# Mutating a minibinder against ExsA

The target is the exoenzyme S synthesis regulatory protein ExsA.

Target sequence: MMLVQALRLHLREGTPTRVGWLAALANGQMSRALAAIHADPARRWALQDLAATAGMSRSTFALRFRETVGETPMDYIARWRMLLAADRLSNTDEPLTAIALSLGYESESAFSTAFKRVIGCSPREHCRRMGTAASDARSVRAAVRADPRG

Starting minibinder: SDDEKALIRAILKDILGIALRQLKRWARSGKDSKKDQERIEAVAEAAQRILDDPDPSIEGVLRALEKAAEAFPDDQGYLIRHIFDLLARLAQ

Predicted structure:
């Protein structure tokens, strides 16, 4: 069940949706942390870094973020990273390795594990569902990049 | 404040950009009827105009996201569903 219904109510009825994300963003401390996450998703964010960006202690930030956003900061970052990854997999010919490194993962394997956990399917399966030649071209390109002589 | 609203718009425009690119990819995949492909492309074009606006209303961006979500079939909208889960976290 998607949250499209809540979004539709916001648009149709002029409901006071300010309680949610507008309330979080009206709090300048939380909006600064969210903006930082979205602007630099590859950074190895520690909770302390985000708290400092928000101008809060670490424990206060963790509590407020979970209360306002509904998940931990690290889970939010993972979700945002994987959405960006899915977008690039669908719409570019970038190798999986390059996407993984650009989003702060140490390996394609670690990236693929996180992608499957968050998105619900492997990066290769995502490409196939989107009907992109990128998954096949990406596989062929990786094979070509390998030195055949070892 | 106006600075905070600008941060909101930037975040929402980034999310809309992801949704738009997925919608365009879906439209070109040939998995839907030609009539549905044309409708999806019209939704994508409208969303593109919002992204090209340097200062769109927050409501305009949210309406474009709603239309993008409506354009996806339920069984093929898993990525758009994750996008709206993210938005819902912000809307609580």

The structures and binding effects described here may be plausible, but all were computed and none measured.

## Round 1: I8M

In the binder's first helix, I8 rested against the target's W21 and L25. With I8M, predicted binding came out about equal to that of the starting design, which stayed the lead. Methionine kept target L25 and traded W21 for L22, probably an even exchange of nonpolar contacts.

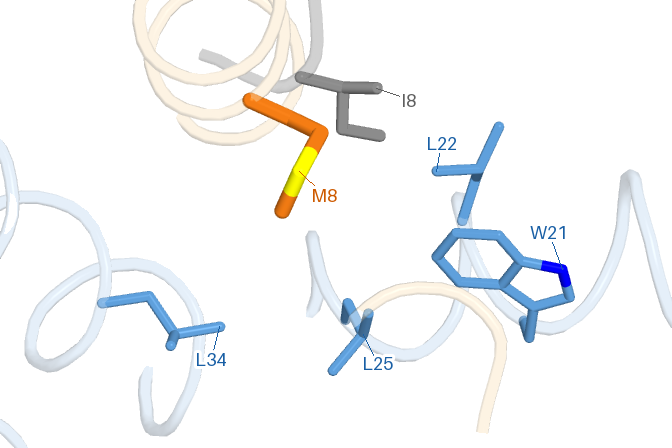
I8M near W21, L22, L25 and L34, with the old side chain gray, the new one orange and target residues blue. Throughout, dashed lines are the polar contacts of just the one model drawn; the text goes by what most predictions agree on, which may be fewer bonds.

## Round 2: I18K/L86W/L87N

Binder I18 lay against the target's W80, L83 and D87. In the fourth helix, L86 met target Y76, R79, W80 and L83, while L87 grazed W21. The triple mutant was modelled as a far looser binder than the current lead, and could not be placed reliably. Added charge, bulk or polarity could each have disrupted the packing.

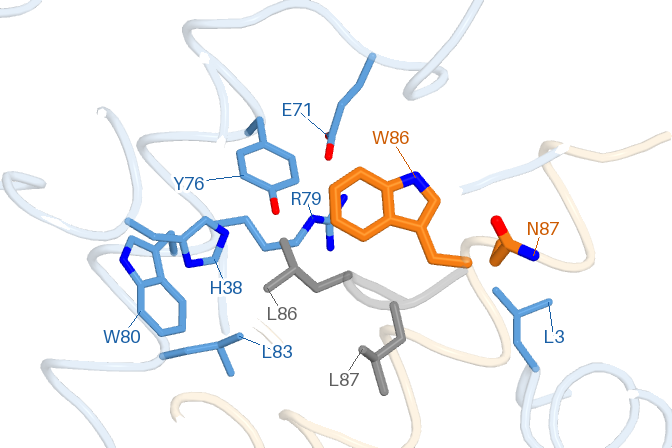
L86W/L87N laid onto the earlier pose, near target Y76, R79, W80 and L83.

## Round 3: E4R/L79K/A91K

Binder E4 hydrogen-bonded to the target's G28 backbone, L79 touched target L83 and A86, and A91 sat against W21 with a backbone hydrogen bond to G20. With E4R/L79K/A91K, predicted binding weakened. No dependable pose emerged. Lysines may suit those nonpolar contacts poorly, though no single mutation can be blamed.

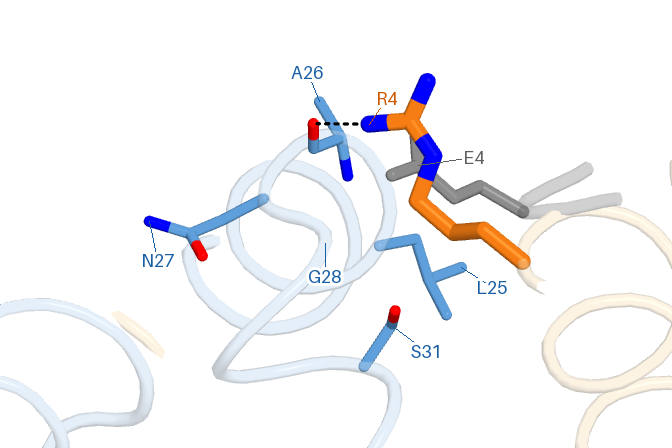
E4R beside target L25, A26, N27, G28 and S31.

## Round 4: I8M/E66Q/E70D

This round paired I8M, at the target's W21 and L25, with changes to binder E66 and E70, third-helix residues salt-bridged to target R8. Computed binding came out about level with the current lead, which stayed. M8 only brushed target L22 and L25, and both salt bridges vanished, suggesting they were dispensable in this design.

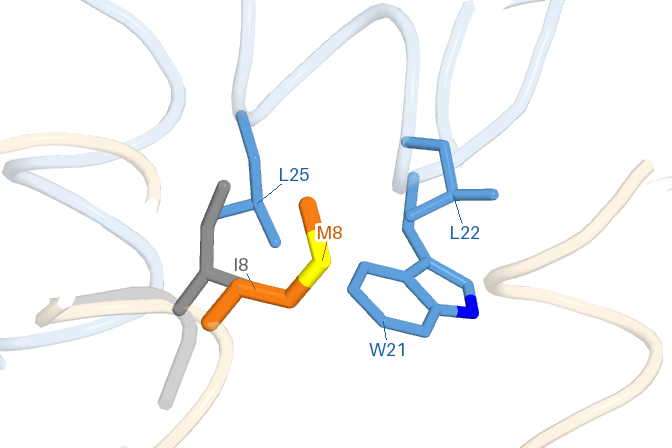
I8M beside target W21, L22 and L25.

## Round 5: E4D/I18S/R89Q

Binder E4 touched the target's G28, and I18 covered W80, L83 and D87. Binder R89 met target V69, hydrogen-bonded to the G70 backbone and salt-bridged to E71. The resulting design was predicted to bind far more loosely than the current lead, with no trustworthy pose. Shrinking I18 to serine may have uncovered a hydrophobic patch, but that change was not isolated.

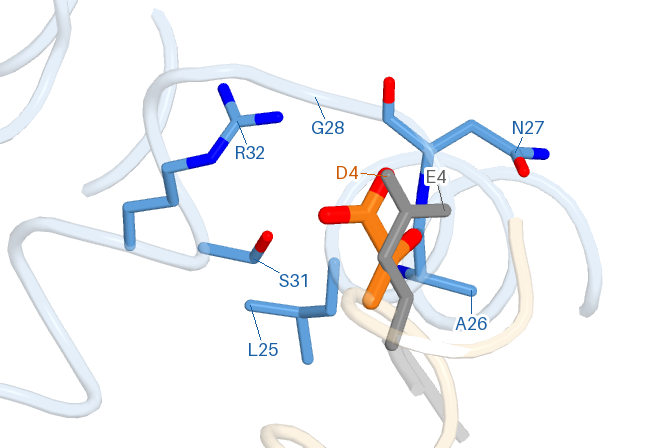
E4D near target A26, G28, S31 and R32.

## Round 6: L62I

In the binder's third helix, L62 leaned on the target's L7 and W21. With L62I, predicted binding held steady, and the lead was unchanged. Isoleucine touched target L11 instead, while binder E4 lost its hydrogen bond to G28. A similarly sized hydrophobic residue apparently served as well.

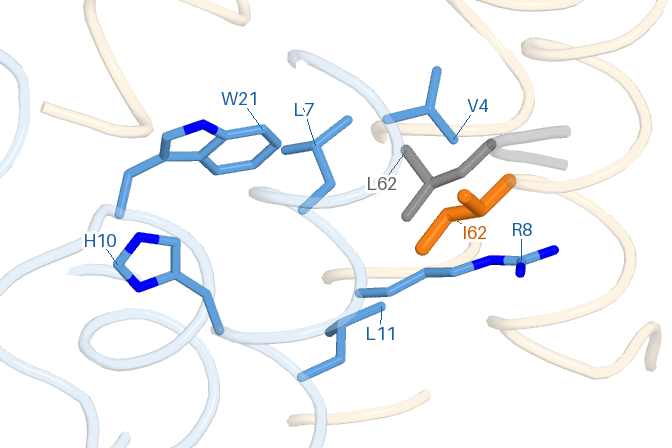
L62I near target L7, L11 and W21.

## Round 7: L62N

The same binder leucine, next to target L7 and W21, became asparagine. With L62N, modelled binding came out far weaker than for the current lead, and the complex was uncertain. Since isoleucine was tolerated, a polar amide probably deprived the interface or the binder's own fold of needed nonpolar packing.

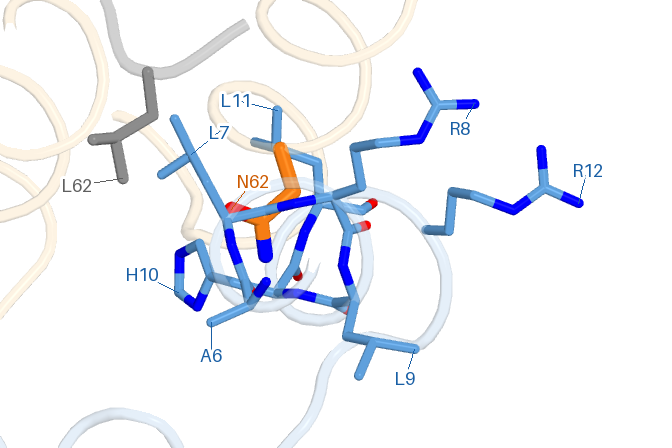
L62N laid onto the earlier pose, near target L7, R8 and L11.

## Round 8: E4D/Q76K/R89K

Binder E4 hydrogen-bonded to target G28, and Q76 sat in a loop with no lasting target contact. Binder R89 engaged target V69, G70 and E71, close to the like-charged R79. The combination was predicted to bind more tightly and became the current lead.

D4 lightly touched target L25, G28 and S31, and K76 remained unengaged. K89 stayed against target V69 and E71 and near R79, but lacked arginine's salt bridge and hydrogen bond. These contacts do not explain the gain, and no mutation can take individual credit.

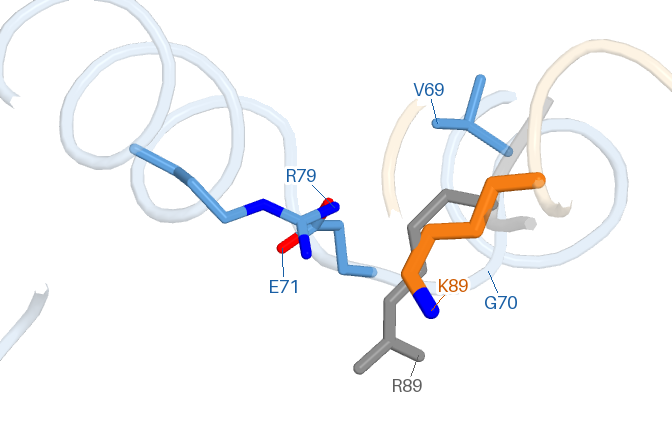
R89K beside target V69, G70, E71 and R79.

## Round 9: L86Q

In the new lead, binder L86 nestled against the target's Y76 and R79. With L86Q, predicted binding weakened. Glutamine hydrogen-bonded to target R79 and touched L83, but left Y76. The hydrogen bond apparently could not make up for leucine's hydrophobic surface.

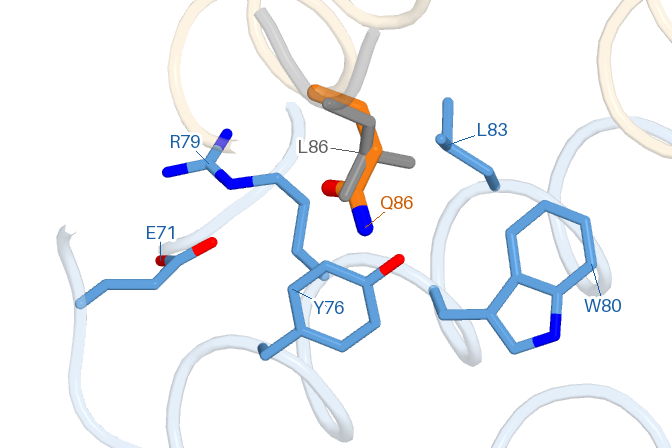
L86Q among target Y76, R79, W80 and L83.

## Round 10: Y78F

In the binder's fourth helix, Y78 lay against target I119, C121, H126 and R129, and hydrogen-bonded to H126. With Y78F, computed binding came out far weaker than for the current lead. Among those partners, the ring kept only R129. Phenylalanine lacks just the hydroxyl, so the bond to H126 probably held the whole ring in place.

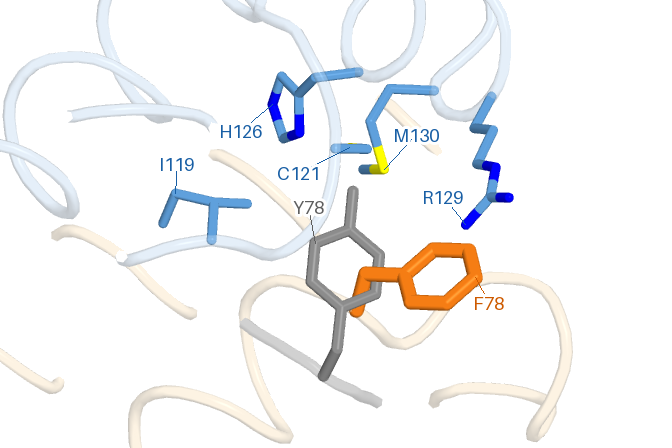
Y78F near target I119, C121, H126, R129 and M130.

## Round 11: K76L

The binder's loop residue K76, which made no consistent target contact, became leucine. The mutant was modelled as a looser binder than the current lead. Leucine found no partner either, but the binder shifted, gaining hydrogen bonds elsewhere while its L62 left target L11 and its K89 left E71. Direct contacts at position 76 offer no explanation.

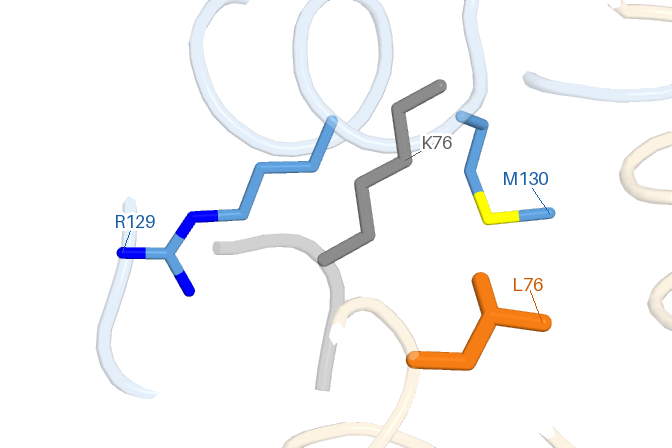
K76L near target R129 and M130.

## Round 12: L86K

Binder L86, against target Y76 and R79, was changed to lysine. With L86K, predicted binding declined. The lysine left both partners for target E71, while binder K89 lost E71 and Y78 lost its packing against H126. Like glutamine, lysine seems a poor substitute for a hydrophobic residue, and R79 may also have repelled it.

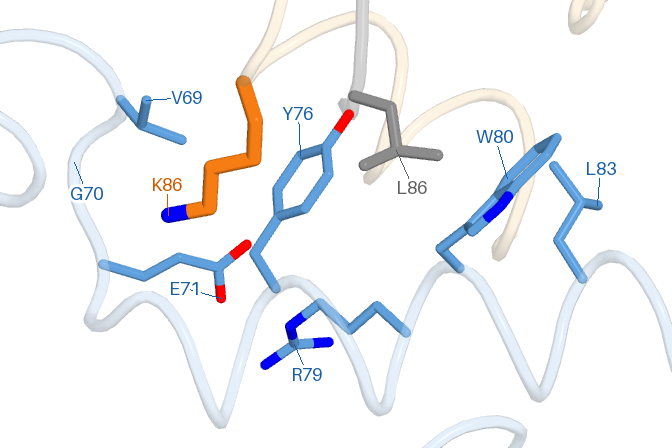
L86K near target E71, Y76 and R79.

## Round 13: Q92E

The binder's terminal Q92 shared a backbone hydrogen bond with target G20. With Q92E, expected binding came out weaker than for the current lead. That bond disappeared, as did packing between binder R21 and target D87, and between binder L90 and target L34. The added charge may have unsettled the terminus, though the contacts do not show how.

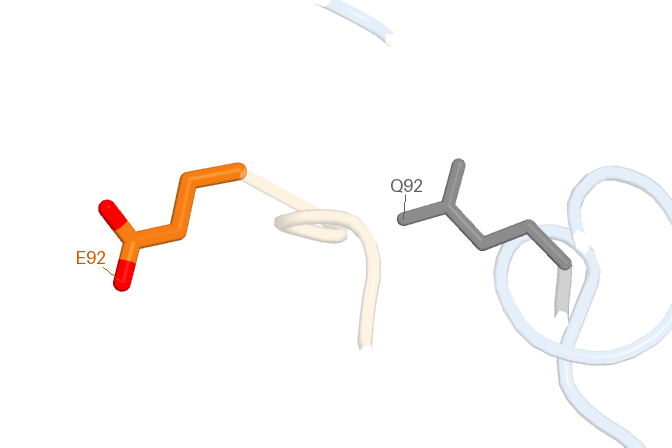
Q92E with the old binder laid onto the new pose and no target residue close enough to draw.

## Round 14: I8M/E66Q/L86Q

In the current lead, binder I8 merely skimmed target S31, E66 salt-bridged to R8, and L86 met Y76 and R79. The triple mutant was predicted to be a far looser binder. M8 reached target L22 and L25, Q66 let go of R8, and Q86 touched Y76, R79 and L83. L86Q had already hurt alone and likely contributed, perhaps compounded by the lost salt bridge.

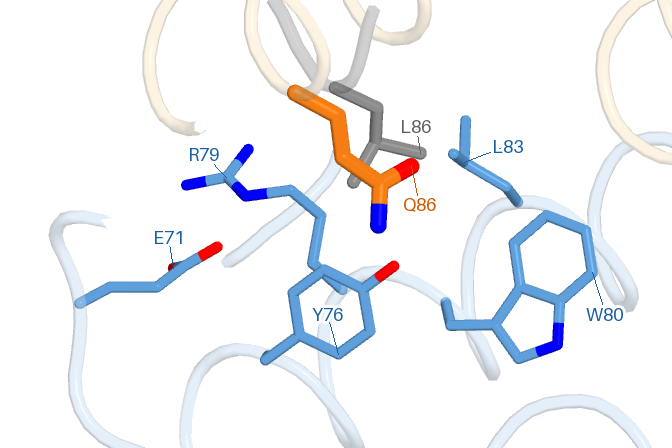
L86Q near target E71, Y76, R79 and L83.

## Round 15: I8M

Here I8M was tried alone on the round 8 design, where isoleucine made only glancing contact with target S31. Predicted binding improved greatly, and the mutant became the current lead.

Methionine settled against target L25, A26, S31 and L34. Binder K5 also gained target A23, L90 gained L25, and R25 hydrogen-bonded to the M130 backbone. The longer, flexible side chain probably filled space that isoleucine left open in this design. In round 1, where the same mutation was neutral, isoleucine had already been well packed.

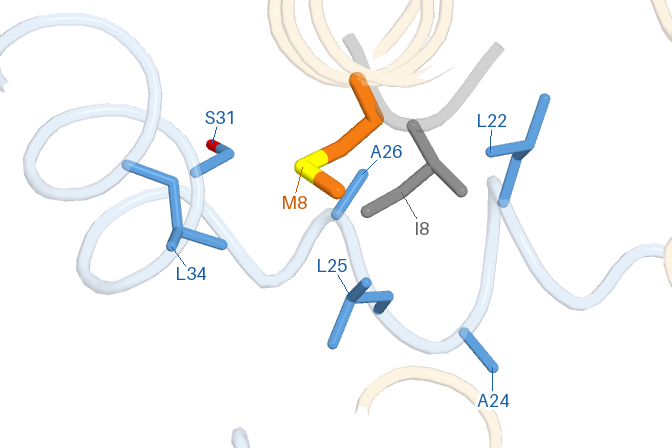
I8M among target L25, A26, S31 and L34.

## Round 16: L86Q

With M8 in place, binder L86 still rested on target Y76 and R79. With L86Q, modelled binding came out far weaker than for the current lead. Glutamine again hydrogen-bonded to R79 and left Y76. The binder also moved, and its M8 lost target S31 and L34, suggesting that L86 helps seat the first helix too.

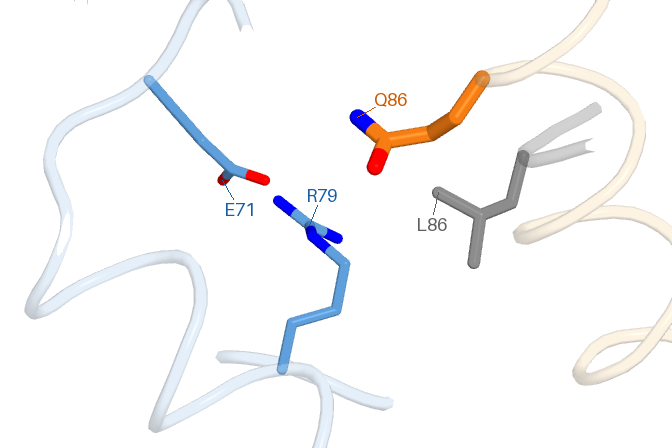
L86Q near target E71 and R79, with the old binder laid onto the new pose.

## Round 17: I11V/R25K/L86Q

Binder I11 touched target L34, A35 and H38, R25 hydrogen-bonded to the S90 and M130 backbones, and L86 contacted Y76 and R79. The resulting design was computed to bind far more loosely than the current lead. V11 and Q86 kept those partners, while K25 held S90 but lost M130. L86Q alone had caused a large drop, so the other mutations cannot be judged.

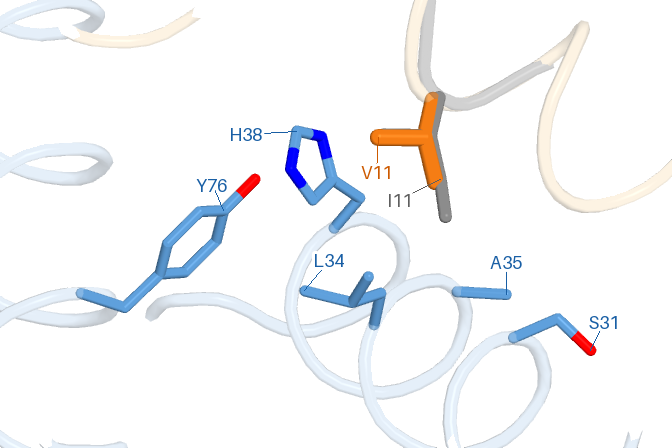
I11V beside target L34, A35 and H38.

## Round 18: H82L

In the binder's fourth helix, H82 sat against target L83 and I119. With H82L, predicted binding weakened. Leucine kept only I119, while binder M8 lost target A26 and L34, and R25 lost its bond to M130. Histidine's flat ring may fit here better than a branched side chain.

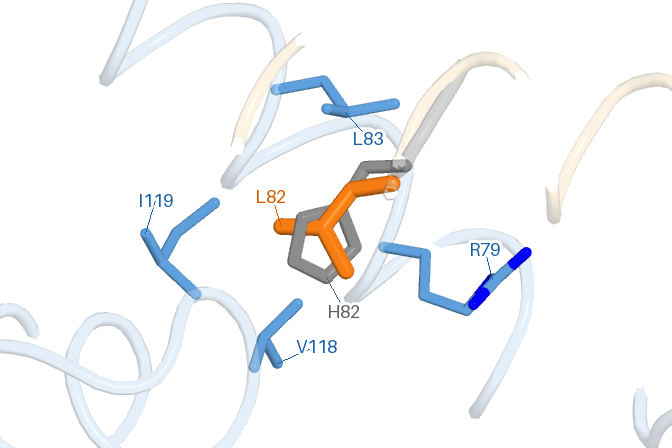
H82L near target R79, L83, V118 and I119.

## What ExsA wants from a binder

The best design came from round 15. It carried E4D/I8M/Q76K/R89K and was predicted to bind far better than the start, in a confidently modelled complex.

Final sequence: SDDDKALMRAILKDILGIALRQLKRWARSGKDSKKDQERIEAVAEAAQRILDDPDPSIEGVLRALEKAAEAFPDDKGYLIRHIFDLLAKLAQ

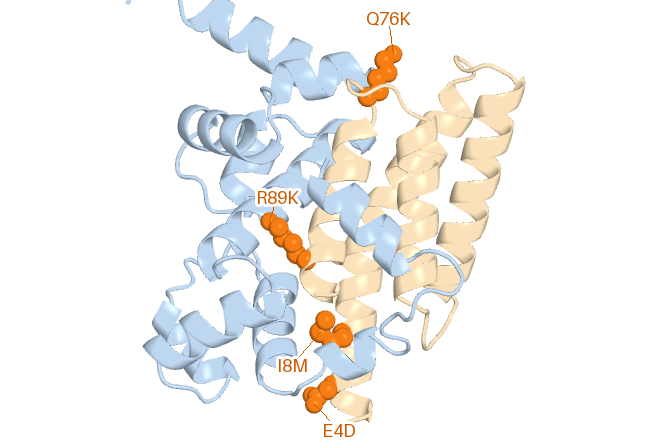
The final complex, with the target pale blue, the binder pale orange and side chains that differ from the start as orange spheres.

The predictions favor hydrophobic contacts along the binder's first and fourth helices. In the first, methionine at position 8 suited the patch around target L25 and L34, once D4, K76 and K89 were present. Binder I11, I15 and I18 extended that surface across target H38 and W80, though none was tested alone. D4 ended up hydrogen-bonded to target G28 and S31 and salt-bridged to R32.

In the fourth helix, the predictions favor tyrosine at 78 with its hydroxyl on target H126, histidine at 82 against L83 and I119, and leucine at 86 against Y76 and R79. Elsewhere on the binder, lysine beat leucine at 76, and the starting design accepted either leucine or isoleucine at 62.

The models argue against glutamine or lysine at binder position 86, asparagine at 62, phenylalanine at 78, leucine at 82 and glutamate at 92. Above all, they discourage trading a well-seated hydrophobic side chain for a polar one, even when the trade adds a hydrogen bond.